Researcher: The target is a FadR/GntR family transcriptional regulator from Escherichia coli.

Target sequence: MQSGFDISEFTEARILVECAIIPLATRRIFPAMLSKLENELRLIEENADNPQIADQHDRDFHLLLLQASGNRVLQVFSDVLIAYFEKTRESLPDNDCQYFLDTASKQREILSYIKKGDAQMASELMRVHLLEKKI

Starting minibinder sequence: SYRELVRQRKEALAQLGENIHAMLALVEEQGDLSDEEVSAYASEFYRLLGRMAELREAIEAYEAEYGPQ

Structure prediction before any mutation:
Amino acid sequence: MQSGFDISEFTEARILVECAIIPLATRRIFPAMLSKLENELRLIEENADNPQIADQHDRDFHLLLLQASGNRVLQVFSDVLIAYFEKTRESLPDNDCQYFLDTASKQREILSYIKKGDAQMASELMRVHLLEKKI
Amino acid sequence: SYRELVRQRKEALAQLGENIHAMLALVEEQGDLSDEEVSAYASEFYRLLGRMAELREAIEAYEAEYGPQ
Repeated sequence: MQSGFDISEFTEARILVECAIIPLATRRIFPAMLSKLENELRLIEENADNPQIADQHDRDFHLLLLQASGNRVLQVFSDVLIAYFEKTRESLPDNDCQYFLDTASKQREILSYIKKGDAQMASELMRVHLLEKKI
Repeated sequence: SYRELVRQRKEALAQLGENIHAMLALVEEQGDLSDEEVSAYASEFYRLLGRMAELREAIEAYEAEYGPQ
């Protein structure tokens, strides 16, 4: 059984896809989409002591990034992400709100580099973030 | 065998990367994809993700029966 730091094949697929969308999202993102992404991060933070709700907003952040990429092939991965989060929901840390605060902090850093137009740094930070996720 | 399952998982991931990179290279060359190109790349993408999920289940079943490798 894999631990929270082991690479699973699904984590490998997430890294491949979610890092590939970053350059596209960086070029294509517009203010209304940035506001939606920032709102999901706020909702993770506000619900950090309620893992079921915080996890939903973590999922929605990643779905919005896929949408921002504007690539119809890669957006197919949205269905896979929804199924992934649903399947892994029972493995969420129940009494560790710091897990979700750390998640939001890392995703804010990724978003800050997208806003600066630095797709290379944003992609590398996404890769590291996904490697460090327990689930 | 276990080693063959791990090899097939790595190959499926490599093929997924190749499919994505080929699709992105085409977008760079021609600006967008036709509906037929989207359908073809998306179908292969789904197939490879399904293959990876099948291989994950097979590896987990092997480990459940024979222990960690």

Modeller: Every structure and outcome here comes from a computational prediction, and none has been confirmed by experiment.

Researcher: What is the verdict on Leu33→Ile in the binder?

Modeller: Detrimental, by prediction. Leu33 sits in the loop between the binder's helices and makes a backbone hydrogen bond to target Arg72. With isoleucine, the binder has no reliable placement on the target. A backbone bond needs no particular side chain, so that contact alone doesn't explain the loss.

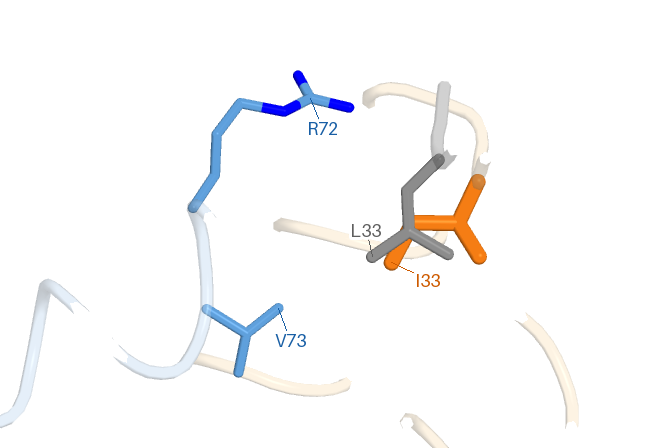
Binder Leu33→Ile, with the old side chain in gray, the new one in orange, and target Arg72 and Val73 in blue. In every panel, a dashed line is a polar contact in that particular model; the discussion ignores those that don't recur across predictions.

Researcher: Could you say whether Leu33→Val is a favourable change?

Modeller: No, it is predicted to be strongly unfavourable in this design. Again the binding arrangement becomes uncertain, and with it the loop's bond to target Arg72. The side chain may influence how the loop sits. The starting design remains the current lead.

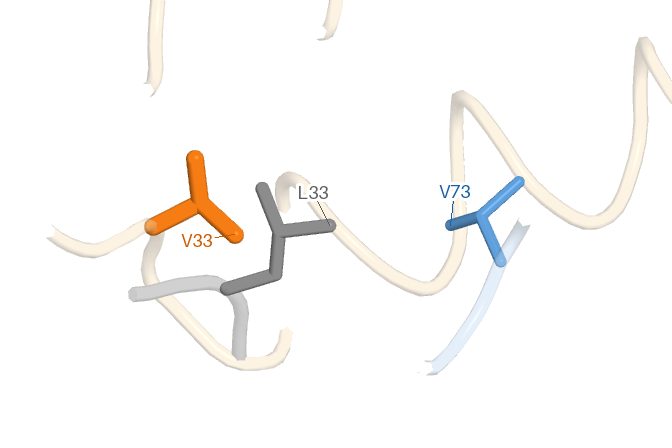
Binder Leu33→Val beside target Val73.

Researcher: Is the binder improved by Leu33→Phe together with Phe45→Glu?

Modeller: It appears not; predicted binding worsens greatly. Binder Phe45, on the second helix, rests against target Val17, Val76 and Phe77, and this variant yields no trustworthy complex. Burying a charge in that hydrophobic patch is probably costly, though the loop swap may share the blame.

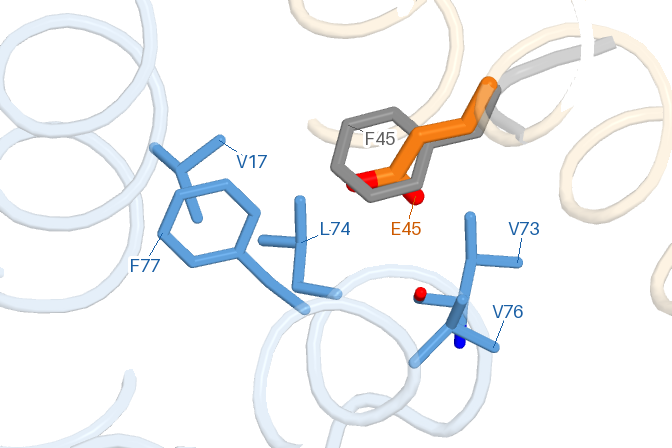
Binder Phe45→Glu, laid onto the earlier design's pose, with target Val17, Val73, Leu74, Val76 and Phe77.

Researcher: Claim: the Ile59→Arg variant is a better binder than the current lead. Agree or disagree?

Modeller: Agree, it is predicted to bind better. Ile59, on the second helix, has no consistent contact with the target, whereas arginine forms a salt bridge with target Glu9. A long, positive side chain seems to reach an acidic group that isoleucine cannot use. This variant becomes the current lead.

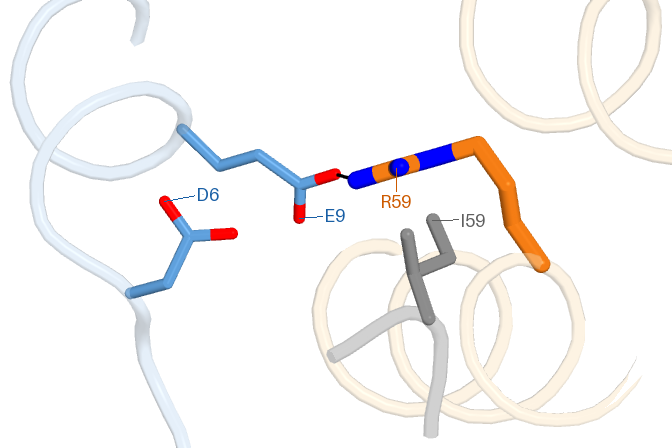
Binder Ile59→Arg with target Asp6 and Glu9.

Researcher: Is binding enhanced by Glu28→Leu with Tyr41→His?

Modeller: No, it is sharply diminished in the prediction. Glu28, on the first helix, pairs with target Arg27, while Tyr41, on the second, leans on target Val73. The variant's position is unresolved. Leucine cannot form a salt bridge and histidine offers a smaller ring, so either swap could be responsible.

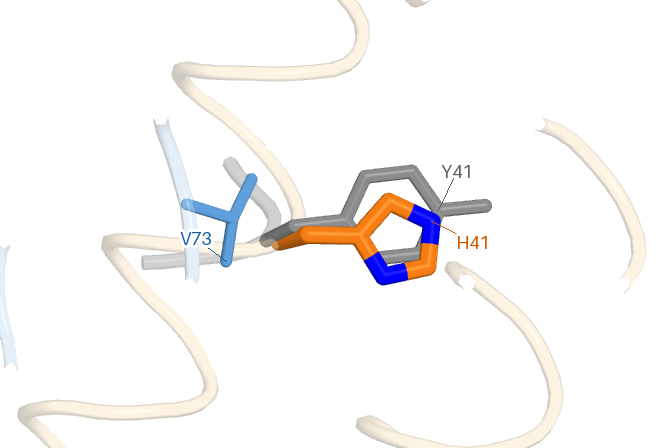
Binder Tyr41→His beside target Val73.

Researcher: Verdict on Leu16→Glu?

Modeller: Very detrimental, as modelled. The binder's Leu16, on the first helix, nestles against Ala13 and Leu16 of the target. With glutamate, no dependable arrangement emerges. Those nonpolar neighbours probably offer a carboxylate nothing to replace the water it would shed.

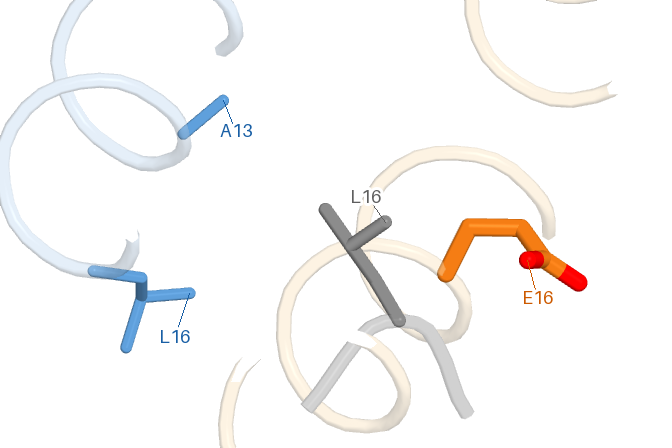
Binder Leu16→Glu with the target's Ala13 and Leu16.

Researcher: Would you call Asp35→Ser plus Leu49→Val favourable?

Modeller: No, the prediction is highly unfavourable. On the second helix, Asp35 forms a salt bridge with target Arg72, and Leu49 touches target Val80. The variant cannot be placed with any certainty. Serine removes the charge and valine shortens the hydrophobic reach, but their effects cannot be separated.

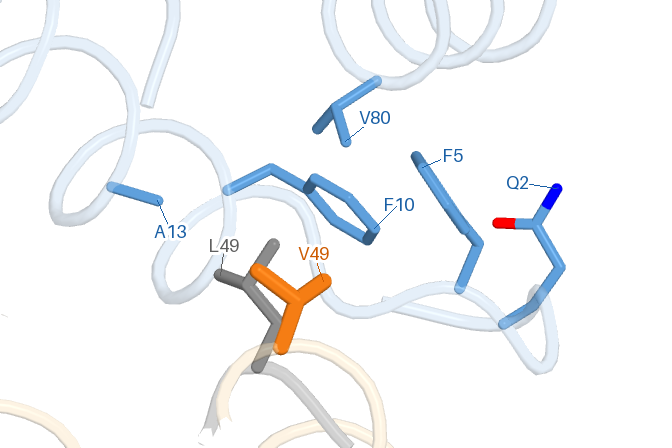
Binder Leu49→Val with target Gln2, Phe5, Phe10, Ala13 and Val80.

Researcher: Is the binder improved by Leu13→Phe and Ser34→Thr?

Modeller: It appears so; predicted binding improves. On the first helix, Phe13 lies against target Glu12 and Leu16, as leucine does. In the loop, Thr34 only grazes target Arg72, like serine. Elsewhere, binder Asp32 gains a salt bridge with target Arg72, and binder Leu49 and Met52 gain contact with target Glu9 and Glu12, respectively. That suggests a subtle reseating, for which neither swap alone can take credit. Both carry forward into the current lead.

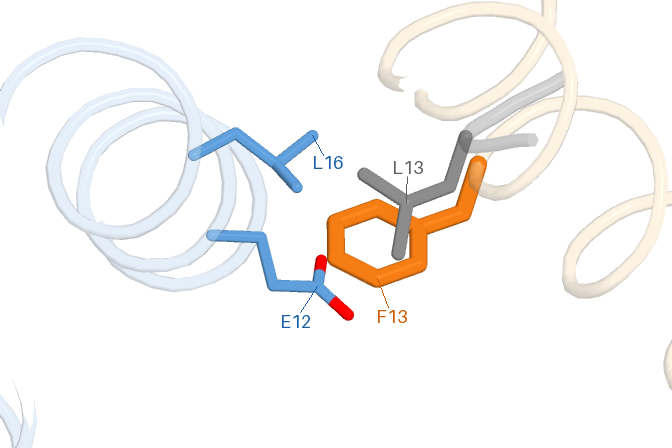
Binder Leu13→Phe with target Glu12 and Leu16.

Researcher: Claim: Asp32→Gly beats the current lead. Agree or disagree?

Modeller: Disagree; it is expected to bind far worse. The loop's Asp32 pairs with target Arg72, while glycine makes no lasting contact. Binder Leu49 also loses target Phe5 and Glu9, and binder Met52 loses target Glu12. Removing the charge, or making the loop more flexible, may disturb the second helix well beyond the swap.

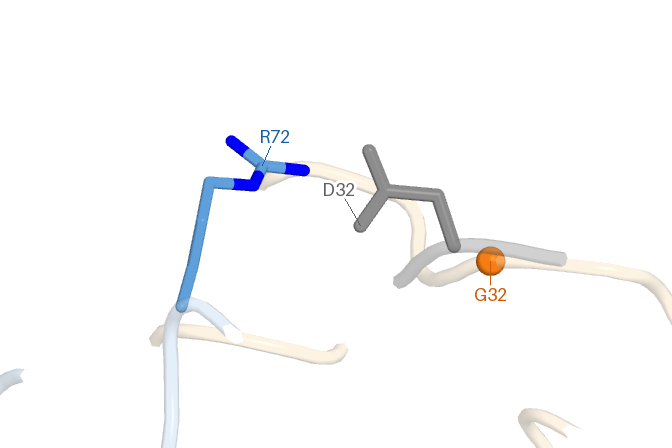
Binder Asp32→Gly beside target Arg72.

Researcher: Is binding enhanced by Arg56→His?

Modeller: No, predicted binding is essentially unaltered. Arg56, on the second helix, forms salt bridges with target Asp6 and Glu9. Histidine instead sits against target Gly4, Phe5 and Asp6. Binder Arg9 and Arg59 pick up contacts with target Glu9, while binder Asp32, Tyr46 and Leu49 lose theirs with target Arg72, Val80 and Glu9, respectively. The gains and losses may cancel, and the swap is not kept.

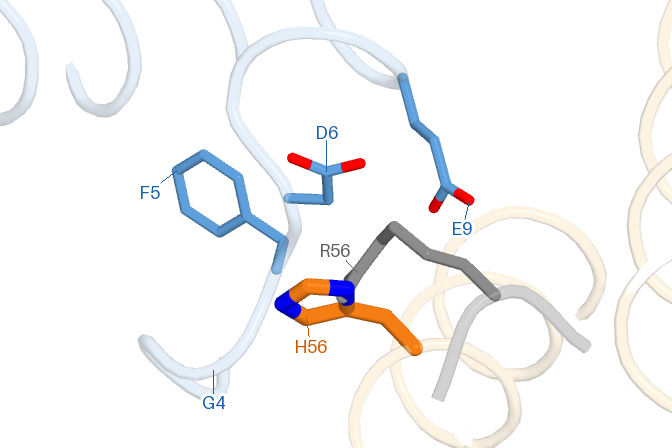
Binder Arg56→His with target Gly4, Phe5, Asp6 and Glu9.

Researcher: Verdict on Arg56→Lys?

Modeller: Neutral, by prediction. Lysine keeps the positive charge and touches target Glu9, but without arginine's salt bridges. Binder Arg59 bridges to that glutamate instead, perhaps compensating, while binder Asp32, Tyr46 and Leu49 let go of target Arg72, Val80 and Phe5, respectively. Arg56 stays, although both replacements suggest its salt bridges are dispensable.

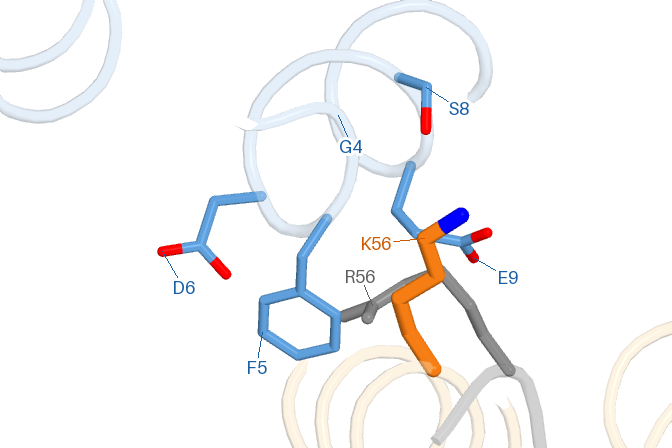
Binder Arg56→Lys with target Gly4, Phe5, Asp6, Ser8 and Glu9.

Researcher: Could you say whether Tyr46→Phe with Ala53→Asp is favourable?

Modeller: No, it is computed to be very unfavourable. On the second helix, Tyr46 contacts target Val76 and Val80 and hydrogen bonds to the backbone of Val76, while Ala53 fits against target Phe5 and Glu9. The variant has no convincing docked position. Phenylalanine lacks the bonding hydroxyl, and aspartate would put one negative charge beside another; either could hurt.

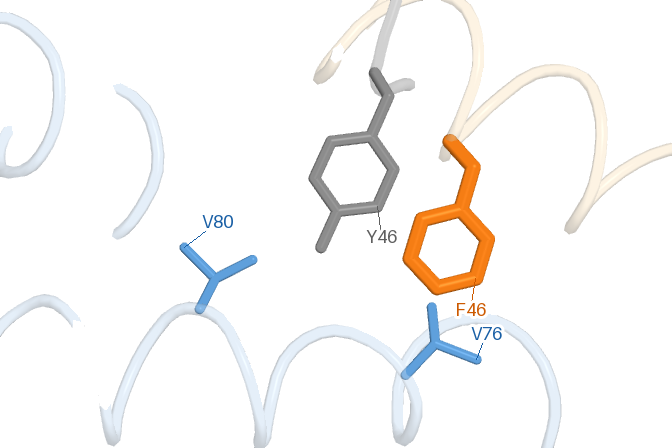
Binder Tyr46→Phe with target Val76 and Val80.

Researcher: Is the binder improved by Phe13→Leu and Phe45→Arg?

Modeller: It appears not; modelled binding is much worse. Phe13 covers target Glu12 and Leu16, Phe45 meets target Val17 and Phe77, and the variant's contacts are too uncertain to read. Leucine at position 13 reaches the same partners in earlier designs, so a charge in the hydrophobic patch is the likelier cause, though it isn't tested alone.

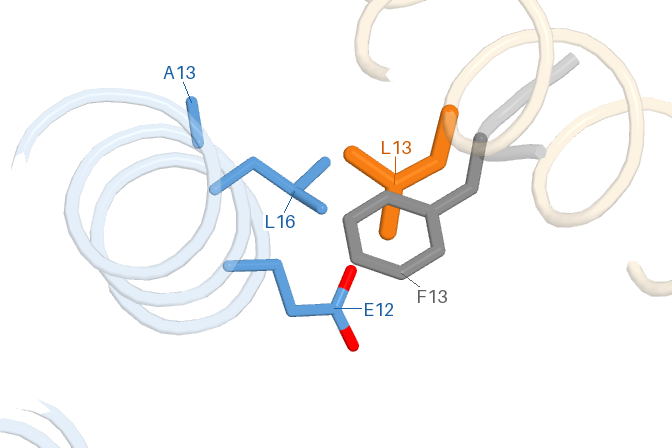
Binder Phe13→Leu with target Glu12, Ala13 and Leu16.

Researcher: Claim: Gly17→Trp binds better than the current lead. Agree or disagree?

Modeller: Disagree; it is predicted to bind far worse. Gly17, on the first helix, just brushes target Leu16. With tryptophan, the complex is poorly defined. Light contact need not mean spare room, and the large ring probably crowds a place where the helices pass close together.

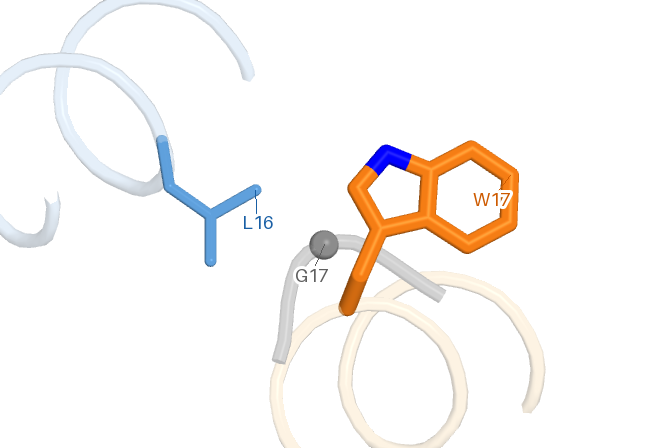
Binder Gly17→Trp beside target Leu16.

Researcher: Is binding enhanced by Val38→Trp?

Modeller: No, expected binding is greatly diminished. Val38, early in the second helix, tucks against target Arg72 and Val73. The tryptophan variant finds no reliable fit, plausibly because a space that suits compact valine cannot take so much bulk.

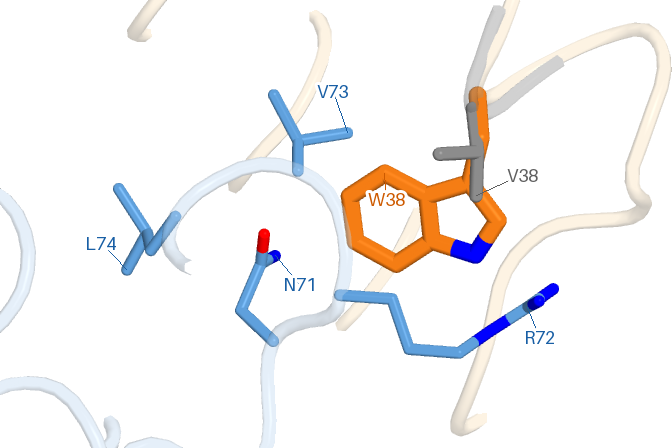
Binder Val38→Trp, laid onto the earlier design's pose, with target Asn71, Arg72, Val73 and Leu74.

Researcher: Verdict on Arg9→Gln with Leu33→Met?

Modeller: Strongly detrimental, in the prediction. Arg9, on the first helix, forms salt bridges with target Glu9 and Glu12, whereas neutral glutamine hardly reaches Glu9. Met33 skims target Asn71, Arg72 and Val73 without the loop's backbone hydrogen bond. Binder Ala42 loses contact with target Val76, and binder Tyr46 loses its hydrogen bond there and its contact with target Val80. A gained bridge from binder Arg59 to target Glu9 apparently cannot compensate. Both swaps remove interactions, so neither can be singled out.

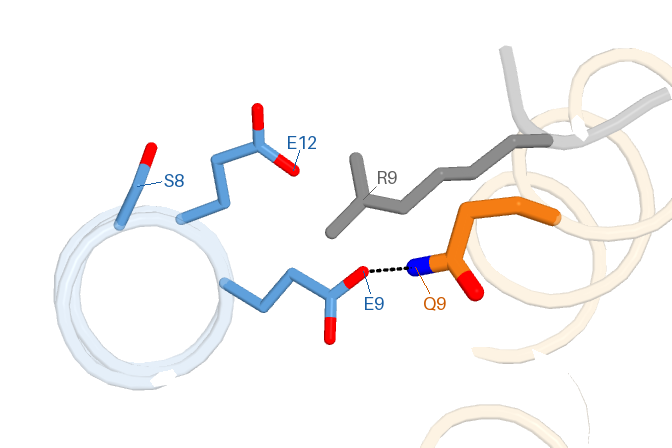
Binder Arg9→Gln with target Ser8, Glu9 and Glu12.

Researcher: Could you say whether Leu33→Val, made on the current lead, is favourable?

Modeller: Yes, it is predicted to be strongly favourable. Val33 keeps the backbone hydrogen bond to target Arg72, and the differences appear elsewhere. Binder Ile20 gains target Phe77, binder His21 gains target Ala20, and binder Met23 moves from target Asn71 and Val73 to Arg72. Binder Val38 also releases target Val73.

The same swap is very harmful in the starting design's prediction, so its effect depends on the surrounding sequence. With Phe13, Thr34 and Arg59 present, valine may let the binder settle differently, but the contacts don't reveal which of them matters. The swap is kept.

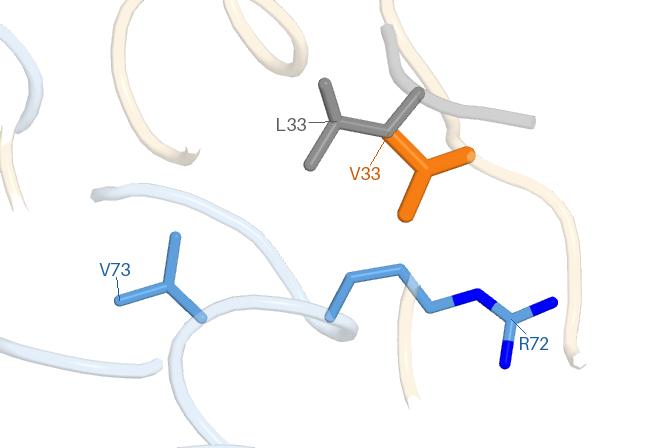
Binder Leu33→Val with target Arg72 and Val73.

Researcher: Which design is best overall?

Modeller: The one carrying Leu13→Phe, Leu33→Val, Ser34→Thr and Ile59→Arg. It is predicted to bind far better than the start, with a confidently modelled interface.

Final sequence: SYRELVRQRKEAFAQLGENIHAMLALVEEQGDVTDEEVSAYASEFYRLLGRMAELREAREAYEAEYGPQ

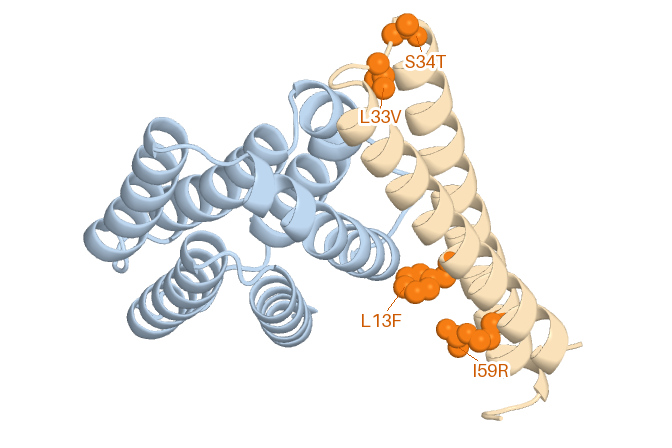
The whole final complex, with the target in pale blue, the binder in pale orange and the side chains that differ from the start as orange spheres.

Researcher: What does this target want from a binder?

Modeller: The predictions favour a hydrophobic centre bordered by complementary charges. On the binder's first helix, Phe13, Leu16, Ile20, Met23 and Leu24 cover a surface that includes target Leu16, Val17, Ala20, Val76 and Phe77. On the second, Val38, Ala42, Phe45 and Tyr46 meet the patch around target Val76, Phe77 and Val80, with the tyrosine now bonding to the backbone of Val80. Binder Leu49 and Ala53 add nonpolar contact at target Phe5.

Around that centre, they favour positive side chains, binder Arg9 and Arg56, facing target Asp6, Glu9 and Glu12, although position 56 also tolerates histidine or lysine. Arg59 helps when introduced but has no steady contact in the final complex. Acidic binder Glu28 and Asp35 suit target Arg27 and Arg72, and the loop holds that same Arg72 through a backbone bond.

They disfavour a negative charge at binder position 16, tryptophan at 17 or 38, and glycine at 32. Charge at 45 also looks harmful, though that evidence comes only from paired swaps. At position 33 they favour valine only alongside the other retained swaps, so a loop swap is worth reassessing once the rest of the binder has changed.